# Side-chain swaps in a minibinder against a DUF4367 protein

The target is the DUF4367 domain-containing protein from Compostibacillus humi.

Target sequence: MDKAKEIFQDETPVNVNYEAEDFSLYVPKRFDINSADEHNVILQDGDQKYIVFYNELEDSRSKLHYNEAKTIGTLAFEAFEDEGKFGYIRIMPDEGEGYEIQVGIGGVKITTLTKKGNMEKDAEEMMNIAKSIVANS

Starting minibinder: MDEFEEFIEEFEEFYKLFKELIEKGLNEEEVKTLFPKLQYFMSQIVRLALKGDDDEEYFELLKEIRKVYEELEKAKKELE

Co-folded model of the target and the binder:
């Protein structure tokens, strides 16, 4: 949780390196692109997938996805806000000893299923990816 | 019937209703009723796609559901 907040607050730009159909994003070197279209990118690190949703109807300050993310049974649910963007992280239990992490910034949302030992690294990477997303011109 | 087949059947029933309503024009109550159901379908397909081995099939359904979400959100914004 604290690492996701630090990444959200960090003003250092995250440079894009992959151009999907309607938006561009930063893809970490170890990740592969599984699938992509105008709204979605599925990233893959080994067996673990990350689904990126790009909602072009919402700007960086939108709370729409945060309000939709409210549910019973969250293990952690925290919002972040600065002058230019609104973000959040939600952690839910998954089957077995697994967890679901969802990270959002405005109209961008990223979801993965992970294990406890990877949660902090996943949250940091997902926030970096979410921060990088920009509309294509 | 497995969970994925049940999910597909539920979404197909929802999709038929959605197409009928959007053809006539959605009102505010219909948007409020449809939006939570669509959020459920989106969260479920995301979960299936994250776990599943048939990436192409899950990704195609994800694309369809996201397009319906976009149409509904546009209708919602027009109603303000």
């Amino acid at each position: 949780m604290d690492k996701a907040k630090e990444i959200f607050q960090d003003e250092t730009p995250v440079n894009v390196n992959y151009e999907a159909e309607d938006f561009s994003l930063y893809v970490p070197k170890r990740f592969d692109i599984n699938s992509a279209d105008e709204h979605n990118v599925i990233l893959q690190d080994g067996d673990q997938k990350y689904i990126v949703f790009y909602n072009e109807l919402e700007d960086s300050r939108s709370k729409l996805h945060y309000n939709e993310a409210k549910t019973i049974g969250t293990l952690a649910f925290e919002a972040f806000e600065d002058e230019g963007k609104f973000g959040y992280i939600r952690i839910m239990p998954d089957e077995g000893e697994g967890y679901e992490i969802q990270v959002g910034i405005g109209g961008v949302k990223i979801t993965t299923l992970t294990k406890k030992g990877n949660m902090e690294k996943d949250a940091e990477e997902m926030m970096n990816i979410a921060k990088s997303i920009v509309a294509n011109s | 019937m497995d969970e994925f087949e049940e999910f597909i059947e539920e979404f197909e029933e929802f999709y038929k209703l959605f197409k009928e309503l959007i053809e006539k024009g959605l009102n505010e109550e219909e948007v409020k009723t449809l939006f939570p159901k669509l959020q459920y379908f989106m969260s479920q397909i995301v979960r299936l796609a994250l776990k599943g081995d048939d990436d192409e099939e899950y990704f195609e359904l994800l694309k369809e559901i996201r397009k319906v979400y976009e149409e509904l959100e546009k209708a919602k914004k027009e109603l303000e």

All structures and binding effects described here are computed predictions, not laboratory measurements.

## 1. Binder positions 35, 46 and 59

With phenylalanine 35 to leucine, valine 46 to alanine and phenylalanine 59 to tyrosine, the mutant is predicted to bind far more weakly than the starting design, which remains the baseline. On helix 2, Leu35 loses a marginal contact with target Glu68, and Ala46 gives up target Thr111, only grazing Ile51. On helix 3, Tyr59 drops target Ala36 and Asp37. Thinner packing may be responsible, but no swap can be singled out.

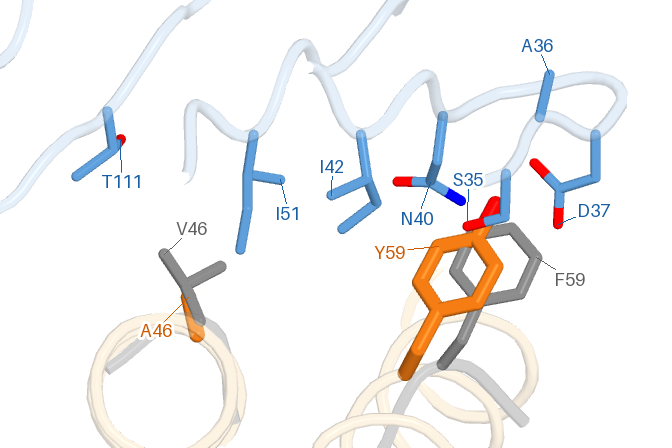
Phenylalanine 59 to tyrosine and valine 46 to alanine near target Asp37, Ile42, Ile51 and Thr111, with old side chains gray, new ones orange and target residues blue. Throughout, dashed lines are the polar contacts of just the one model drawn; the discussion ignores those that don't recur across predictions.

## 2. Binder position 39

Changing glutamine 39 to asparagine would seem to leave predicted affinity much lower, and the swap is dropped. The shorter amide still touches target Glu68 from helix 2 but loses its hydrogen bond there. Binder Arg66 also shifts its hydrogen bond from target Asn40 to His39, so the cost may not be purely local.

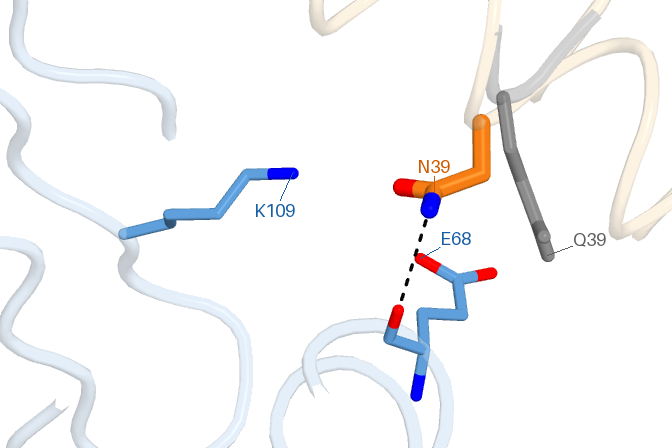
Glutamine 39 to asparagine, with target Glu68 and Lys109.

## 3. Binder position 22

With isoleucine 22 to tyrosine, modelled engagement of the target persists essentially unchanged, and the baseline stands. Neither side chain makes a lasting target contact from helix 1, which probably explains the tolerance.

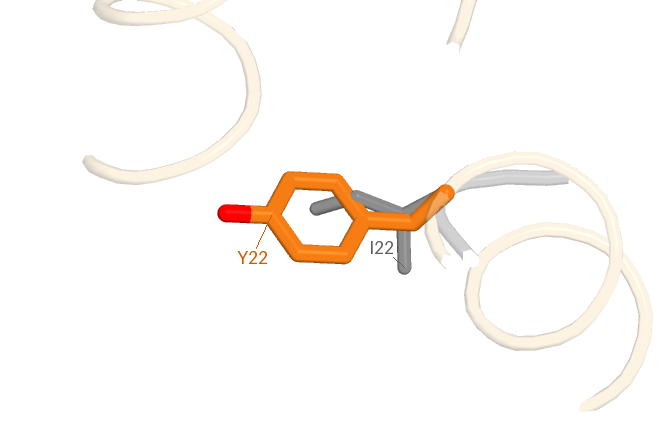
Isoleucine 22 to tyrosine, with no target residue close enough to draw.

## 4. Binder position 46

Taken on its own, valine 46 to glutamine appears to strongly disfavor binding in the model and is discarded. Valine rests against target Thr111, whereas glutamine moves over to Ile51. Binder Tyr69 also loses target Phe53, and binder Arg66 its hydrogen bond to target Asn40. A long polar side chain seems a poor substitute for a branched hydrophobic one on these strands.

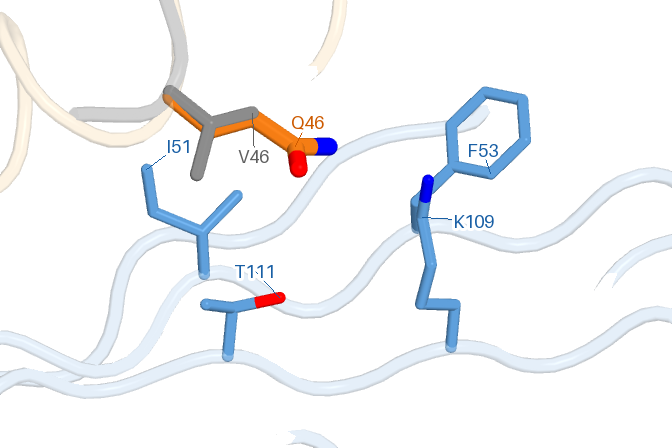
Valine 46 to glutamine, with target Ile51, Phe53, Lys109 and Thr111.

## 5. Binder position 73

The binder with glutamate 73 to asparagine is a weaker predicted hit than the baseline and is set aside. From helix 3, Glu73 hydrogen-bonds to target Asn55 and lies against Leu57 and the like-charged Glu58 in the same loop. Asparagine removes that repulsion and hydrogen-bonds to Glu58, but lets go of Asn55. In this setting the lost bond may outweigh the relief.

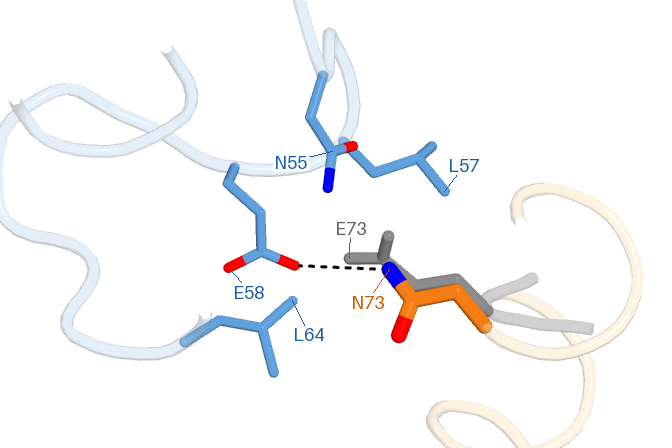
Glutamate 73 to asparagine, with target Asn55, Leu57 and Glu58.

## 6. Binder position 66

It would seem that arginine 66 to threonine leaves predicted affinity higher, and this mutant becomes the baseline. Threonine preserves what arginine does from helix 3, touching target His39 and Phe53 and hydrogen-bonding to Asn40, without placing a positive charge near target Lys109. Binder Met42 also settles against target Phe53, while binder Phe59 leaves target Asn40. The likely benefit is shedding a repulsion while keeping the useful contacts.

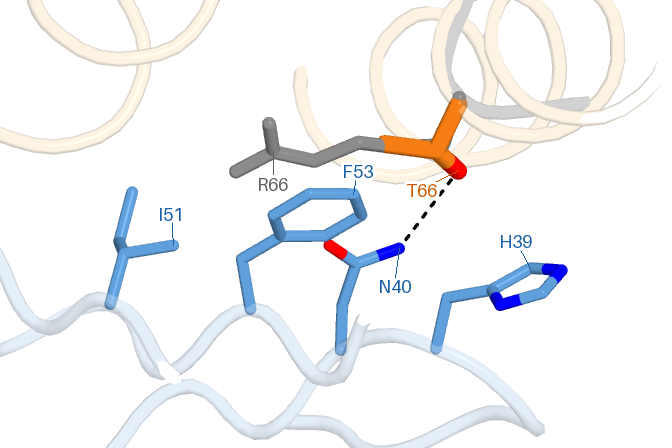
Arginine 66 to threonine, with target His39, Asn40, Ile51 and Phe53.

## 7. Binder positions 35, 62 and 77

With phenylalanine 35 to methionine, leucine 62 to aspartate and lysine 77 to phenylalanine, computed engagement wanes sharply, and none is retained. Met35 makes no lasting target contact. On helix 3, Asp62 hydrogen-bonds to target Asn40 but brings negative charge near Asp37, and Phe77 forfeits lysine's contact with target Leu57 and salt bridge to Glu58. The binder shifts position, and its Gln39 leaves target Glu68. Both charge changes plausibly suit these acidic loops badly, though neither is tested alone.

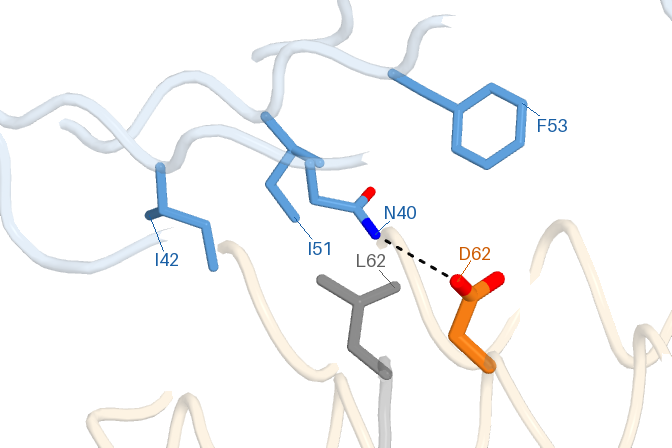
Leucine 62 to aspartate, with target Asn40, Ile42, Ile51 and Phe53.

## 8. Binder position 47

By itself, arginine 47 to lysine appears binding-neutral in the prediction, so arginine stays. Either side chain reaches from helix 2 to form salt bridges with target Asp94 and Glu100, suggesting that the two cations are interchangeable here.

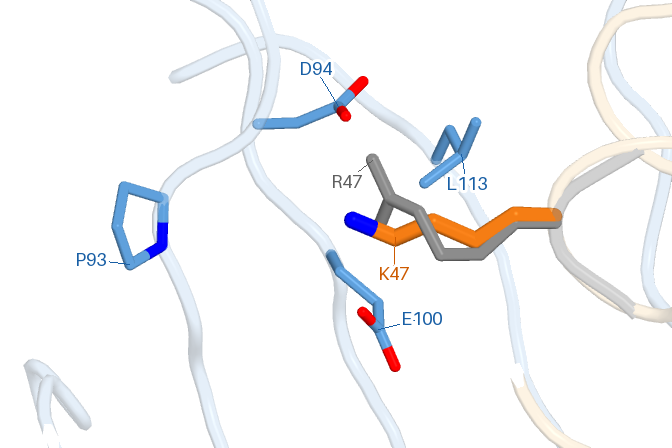
Arginine 47 to lysine, with target Pro93, Asp94, Glu100 and Leu113.

## 9. Binder position 46

The binder with valine 46 to isoleucine is a comparable predicted hit to the baseline, which is kept. Isoleucine sits against target Thr111 just as valine does. The alanine and glutamine mutants both lose that contact, which supports a preference for a branched hydrophobic residue.

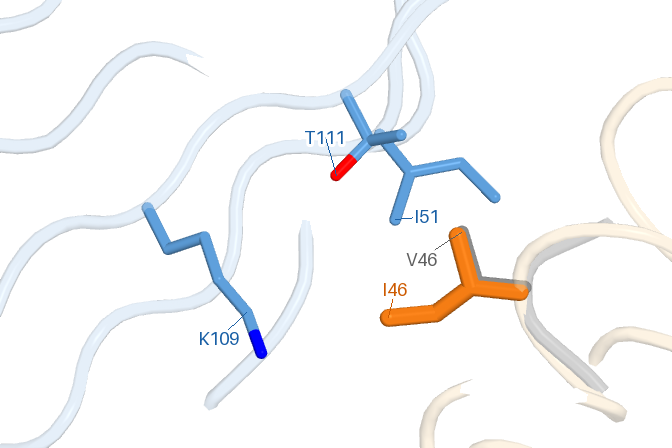
Valine 46 to isoleucine, with target Ile51, Lys109 and Thr111.

## 10. Binder position 42

Changing methionine 42 to glutamine would seem to leave modelled affinity where it was, and methionine stays. Glutamine keeps the contact from helix 2 to target Phe53 and adds a hydrogen bond to Lys109. Binder Lys51 meanwhile loses its salt bridge to target Asp94, perhaps offsetting the gain.

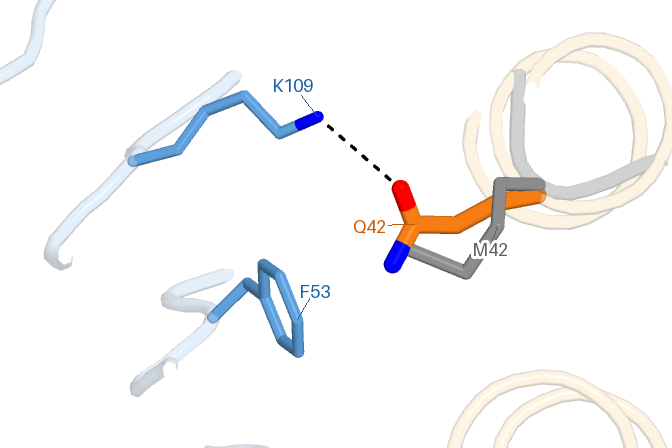
Methionine 42 to glutamine, with target Phe53 and Lys109.

## 11. Binder positions 47, 66 and 69

With arginine 47 to histidine, threonine 66 to asparagine and tyrosine 69 to arginine, predicted engagement wanes, and the baseline holds. His47 exchanges its salt bridges for a hydrogen bond to target Asp94 and contact with Leu113. Asn66 keeps target His39 but loses Phe53 and Asn40. Arg69, on helix 3, stays against target Phe53 and trades tyrosine's hydrogen bond to Glu68 for bonds to His39 and Asn55 and a salt bridge to Glu56. The new polar contacts apparently fail to repay the combined losses.

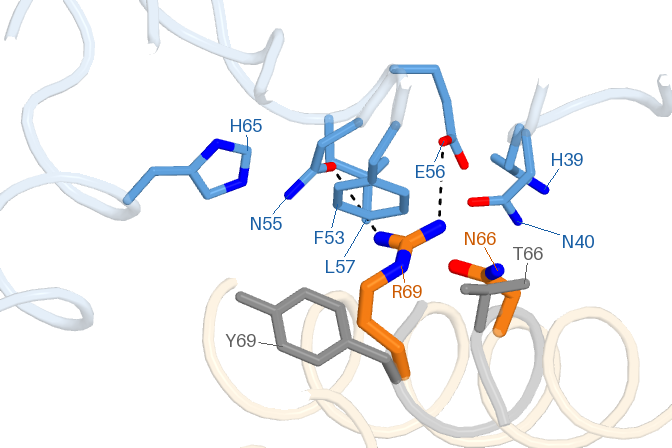
Tyrosine 69 to arginine and threonine 66 to asparagine, with target His39, Asn40, Phe53, Asn55 and Glu56.

## 12. Binder positions 39, 47 and 63

Taken together, glutamine 39 to asparagine, arginine 47 to asparagine and lysine 63 to arginine appear binding-neutral in the model and are not adopted. Asn39 again lacks the hydrogen bond to target Glu68, and Asn47 loses its salt bridges. Arg63, on helix 3, stays against target Asp37 and adds a salt bridge to Glu38. That may compensate, or the Thr66 background may be more forgiving; the contacts do not settle why Asn39 is tolerated now.

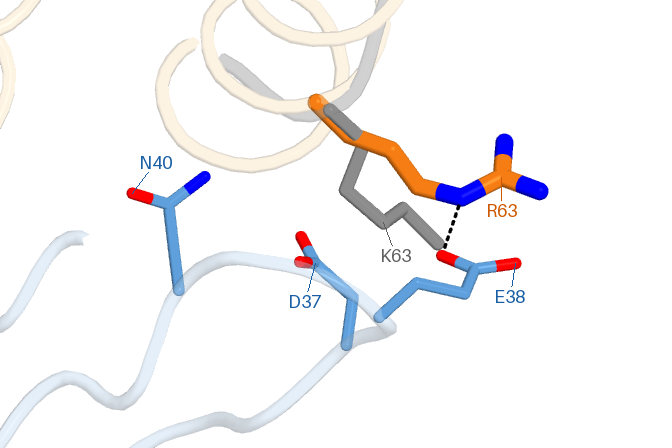
Lysine 63 to arginine, with target Asp37, Glu38 and Asn40.

## 13. Binder position 59

The binder with phenylalanine 59 to tyrosine is predicted to be about as good a hit as the baseline, so phenylalanine remains. Tyrosine keeps target Ser35 and Ile42, gives up Ala36 and Asp37, and hydrogen-bonds to Asn34 and Lys49, apparently an even trade. Suspicion in the first mutant therefore moves toward its other swaps, although the background differs.

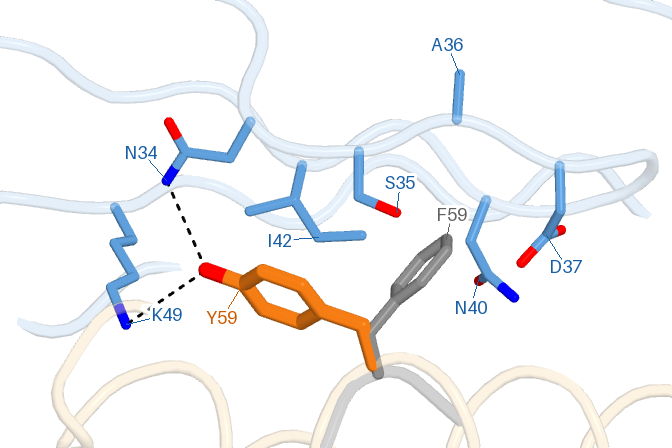
Phenylalanine 59 to tyrosine, with target Asn34, Ser35, Ala36, Asp37, Ile42 and Lys49.

## 14. Binder positions 35, 49 and 52

It would seem that phenylalanine 35 to methionine, alanine 49 to isoleucine and glycine 52 to alanine leave predicted affinity higher, and all three enter the baseline. Ile49, on helix 2, keeps its backbone hydrogen bond to target Lys49 and now reaches Ile42 and Ile51; binder Val46 gains target Ile51 too. Ala52, in the following loop, preserves glycine's backbone bond to target Lys49, while Met35 has no stable partner on the target. Fuller coverage of the hydrophobic patch is the most natural explanation, but no mutant isolates Ile49.

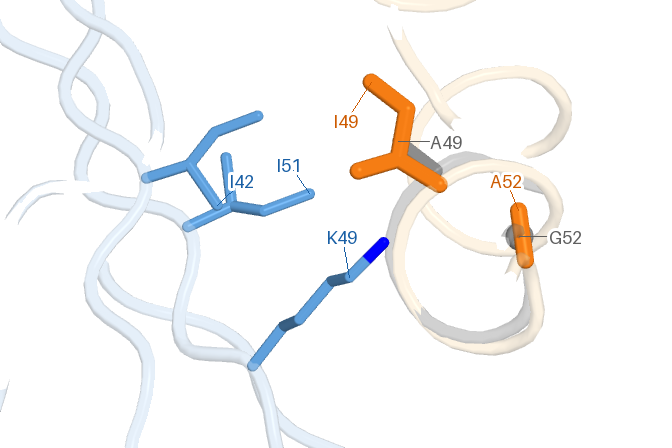
Alanine 49 to isoleucine and glycine 52 to alanine, with target Ile42, Lys49 and Ile51.

## 15. Binder position 47

With arginine 47 to lysine on the new baseline, computed engagement persists about unchanged, and arginine is retained. Here arginine pairs only with target Asp94, while lysine also reaches Glu100. The added salt bridge seems to count for little, perhaps because water competes for these charges.

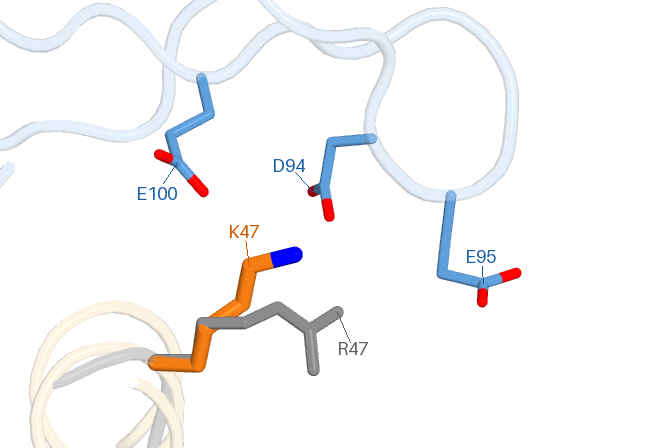
Arginine 47 to lysine, with target Asp94, Glu95 and Glu100.

## 16. Binder positions 52, 59 and 62

As a group, alanine 52 to tyrosine, phenylalanine 59 to histidine and leucine 62 to histidine appear to disfavor binding in the model and are discarded. Tyr52 keeps the backbone bond to target Lys49, and His62 still meets target Asn40. His59, however, only skims target Asn34, Ser35 and Ile42, where phenylalanine lies across Ser35 to Asp37 and Ile42. The smaller, more polar ring may cover this surface poorly, though the other swaps could contribute.

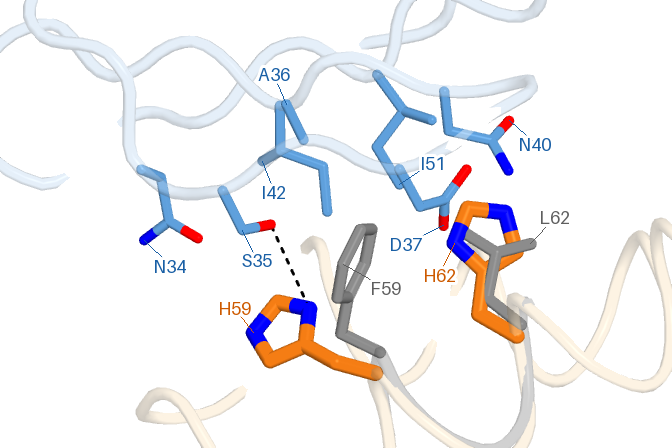
Phenylalanine 59 to histidine and leucine 62 to histidine, with target Asn34, Ser35, Asp37, Asn40 and Ile42.

## 17. Binder position 63

The binder with lysine 63 to tyrosine is a comparable predicted hit to the baseline and does not replace it. The ring keeps lysine's contact with target Asp37 and extends to Glu38. Even beside this acidic loop, a positive charge seems dispensable here.

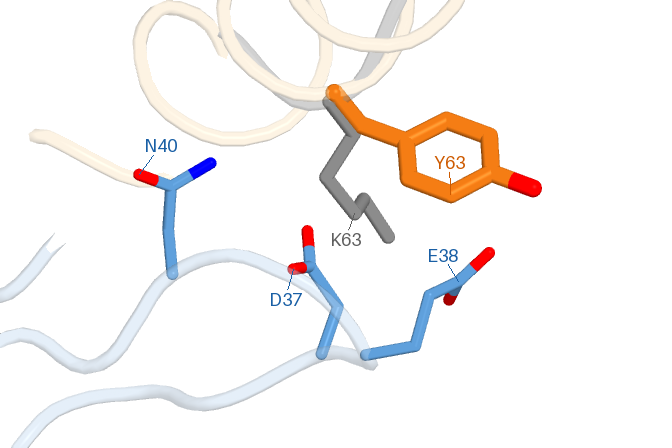
Lysine 63 to tyrosine, with target Asp37, Glu38 and Asn40.

## 18. Binder positions 48, 55 and 73

Changing leucine 48 to isoleucine, aspartate 55 to valine and glutamate 73 to asparagine would seem to leave predicted affinity where it was, so the baseline stands. Position 48, on helix 2, stays clear of the target. In the loop, Val55 replaces a hydrogen bond to target Asn34 and a salt bridge to Lys49 with simple packing against that lysine. Asn73 again trades target Asn55 for a hydrogen bond to Glu58. Binder Glu70 now touches target Asn55, but the contacts do not clearly explain why the earlier penalty disappears.

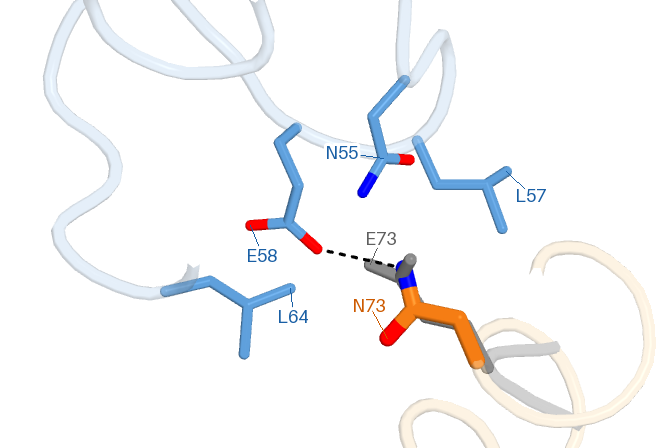
Glutamate 73 to asparagine, with target Asn55, Leu57 and Glu58.

## What the target wants

The best design is mutant 14, carrying Met35, Ile49, Ala52 and Thr66. It has a confidently modelled interface and is predicted to bind better than the start.

Final sequence: MDEFEEFIEEFEEFYKLFKELIEKGLNEEEVKTLMPKLQYFMSQIVRLILKADDDEEYFELLKEITKVYEELEKAKKELE

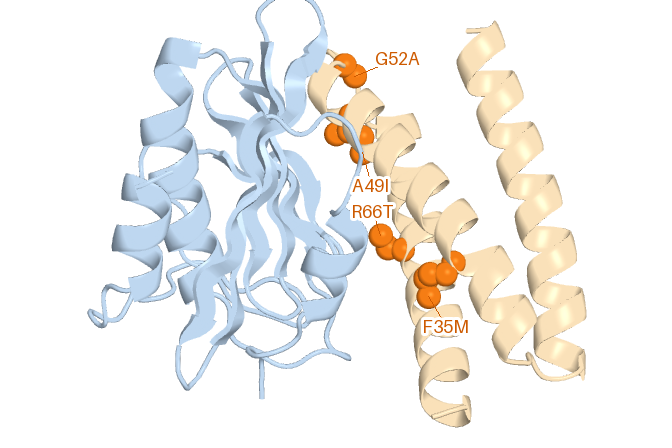
The final complex, with the target pale blue, the binder pale orange and side chains that differ from the start as orange spheres.

The predictions favor hydrophobic side chains from helix 2 over the target's Ile42, Ile51, Thr111 and Leu113. That means valine or isoleucine at binder position 46, probably isoleucine at 49, and the leucine at 50, which is never varied. Backbone hydrogen bonds from binder positions 49 and 52 hold target Lys49.

Along helix 3, they favor phenylalanine or tyrosine at 59 and a small, uncharged threonine at 66 that meets target His39, Asn40 and Phe53. Leu62, Tyr69 and Lys77 are worth keeping, though they are only changed in combinations. Binder Gln39 and Glu73, which hydrogen-bond to target Glu68 and Asn55, are the safer choices, since asparagine at either position lowers predicted binding alone but is tolerated in later combinations. Binder positions 42, 47 and 63 are more permissive, and extra polar contacts there bring no clear gain.

The predictions argue against glutamine at binder position 46 and a positive charge at 66 near target Lys109. Less certainly, they discourage alanine at 46, histidine at 59 and an acid at 62 beside target Asp37.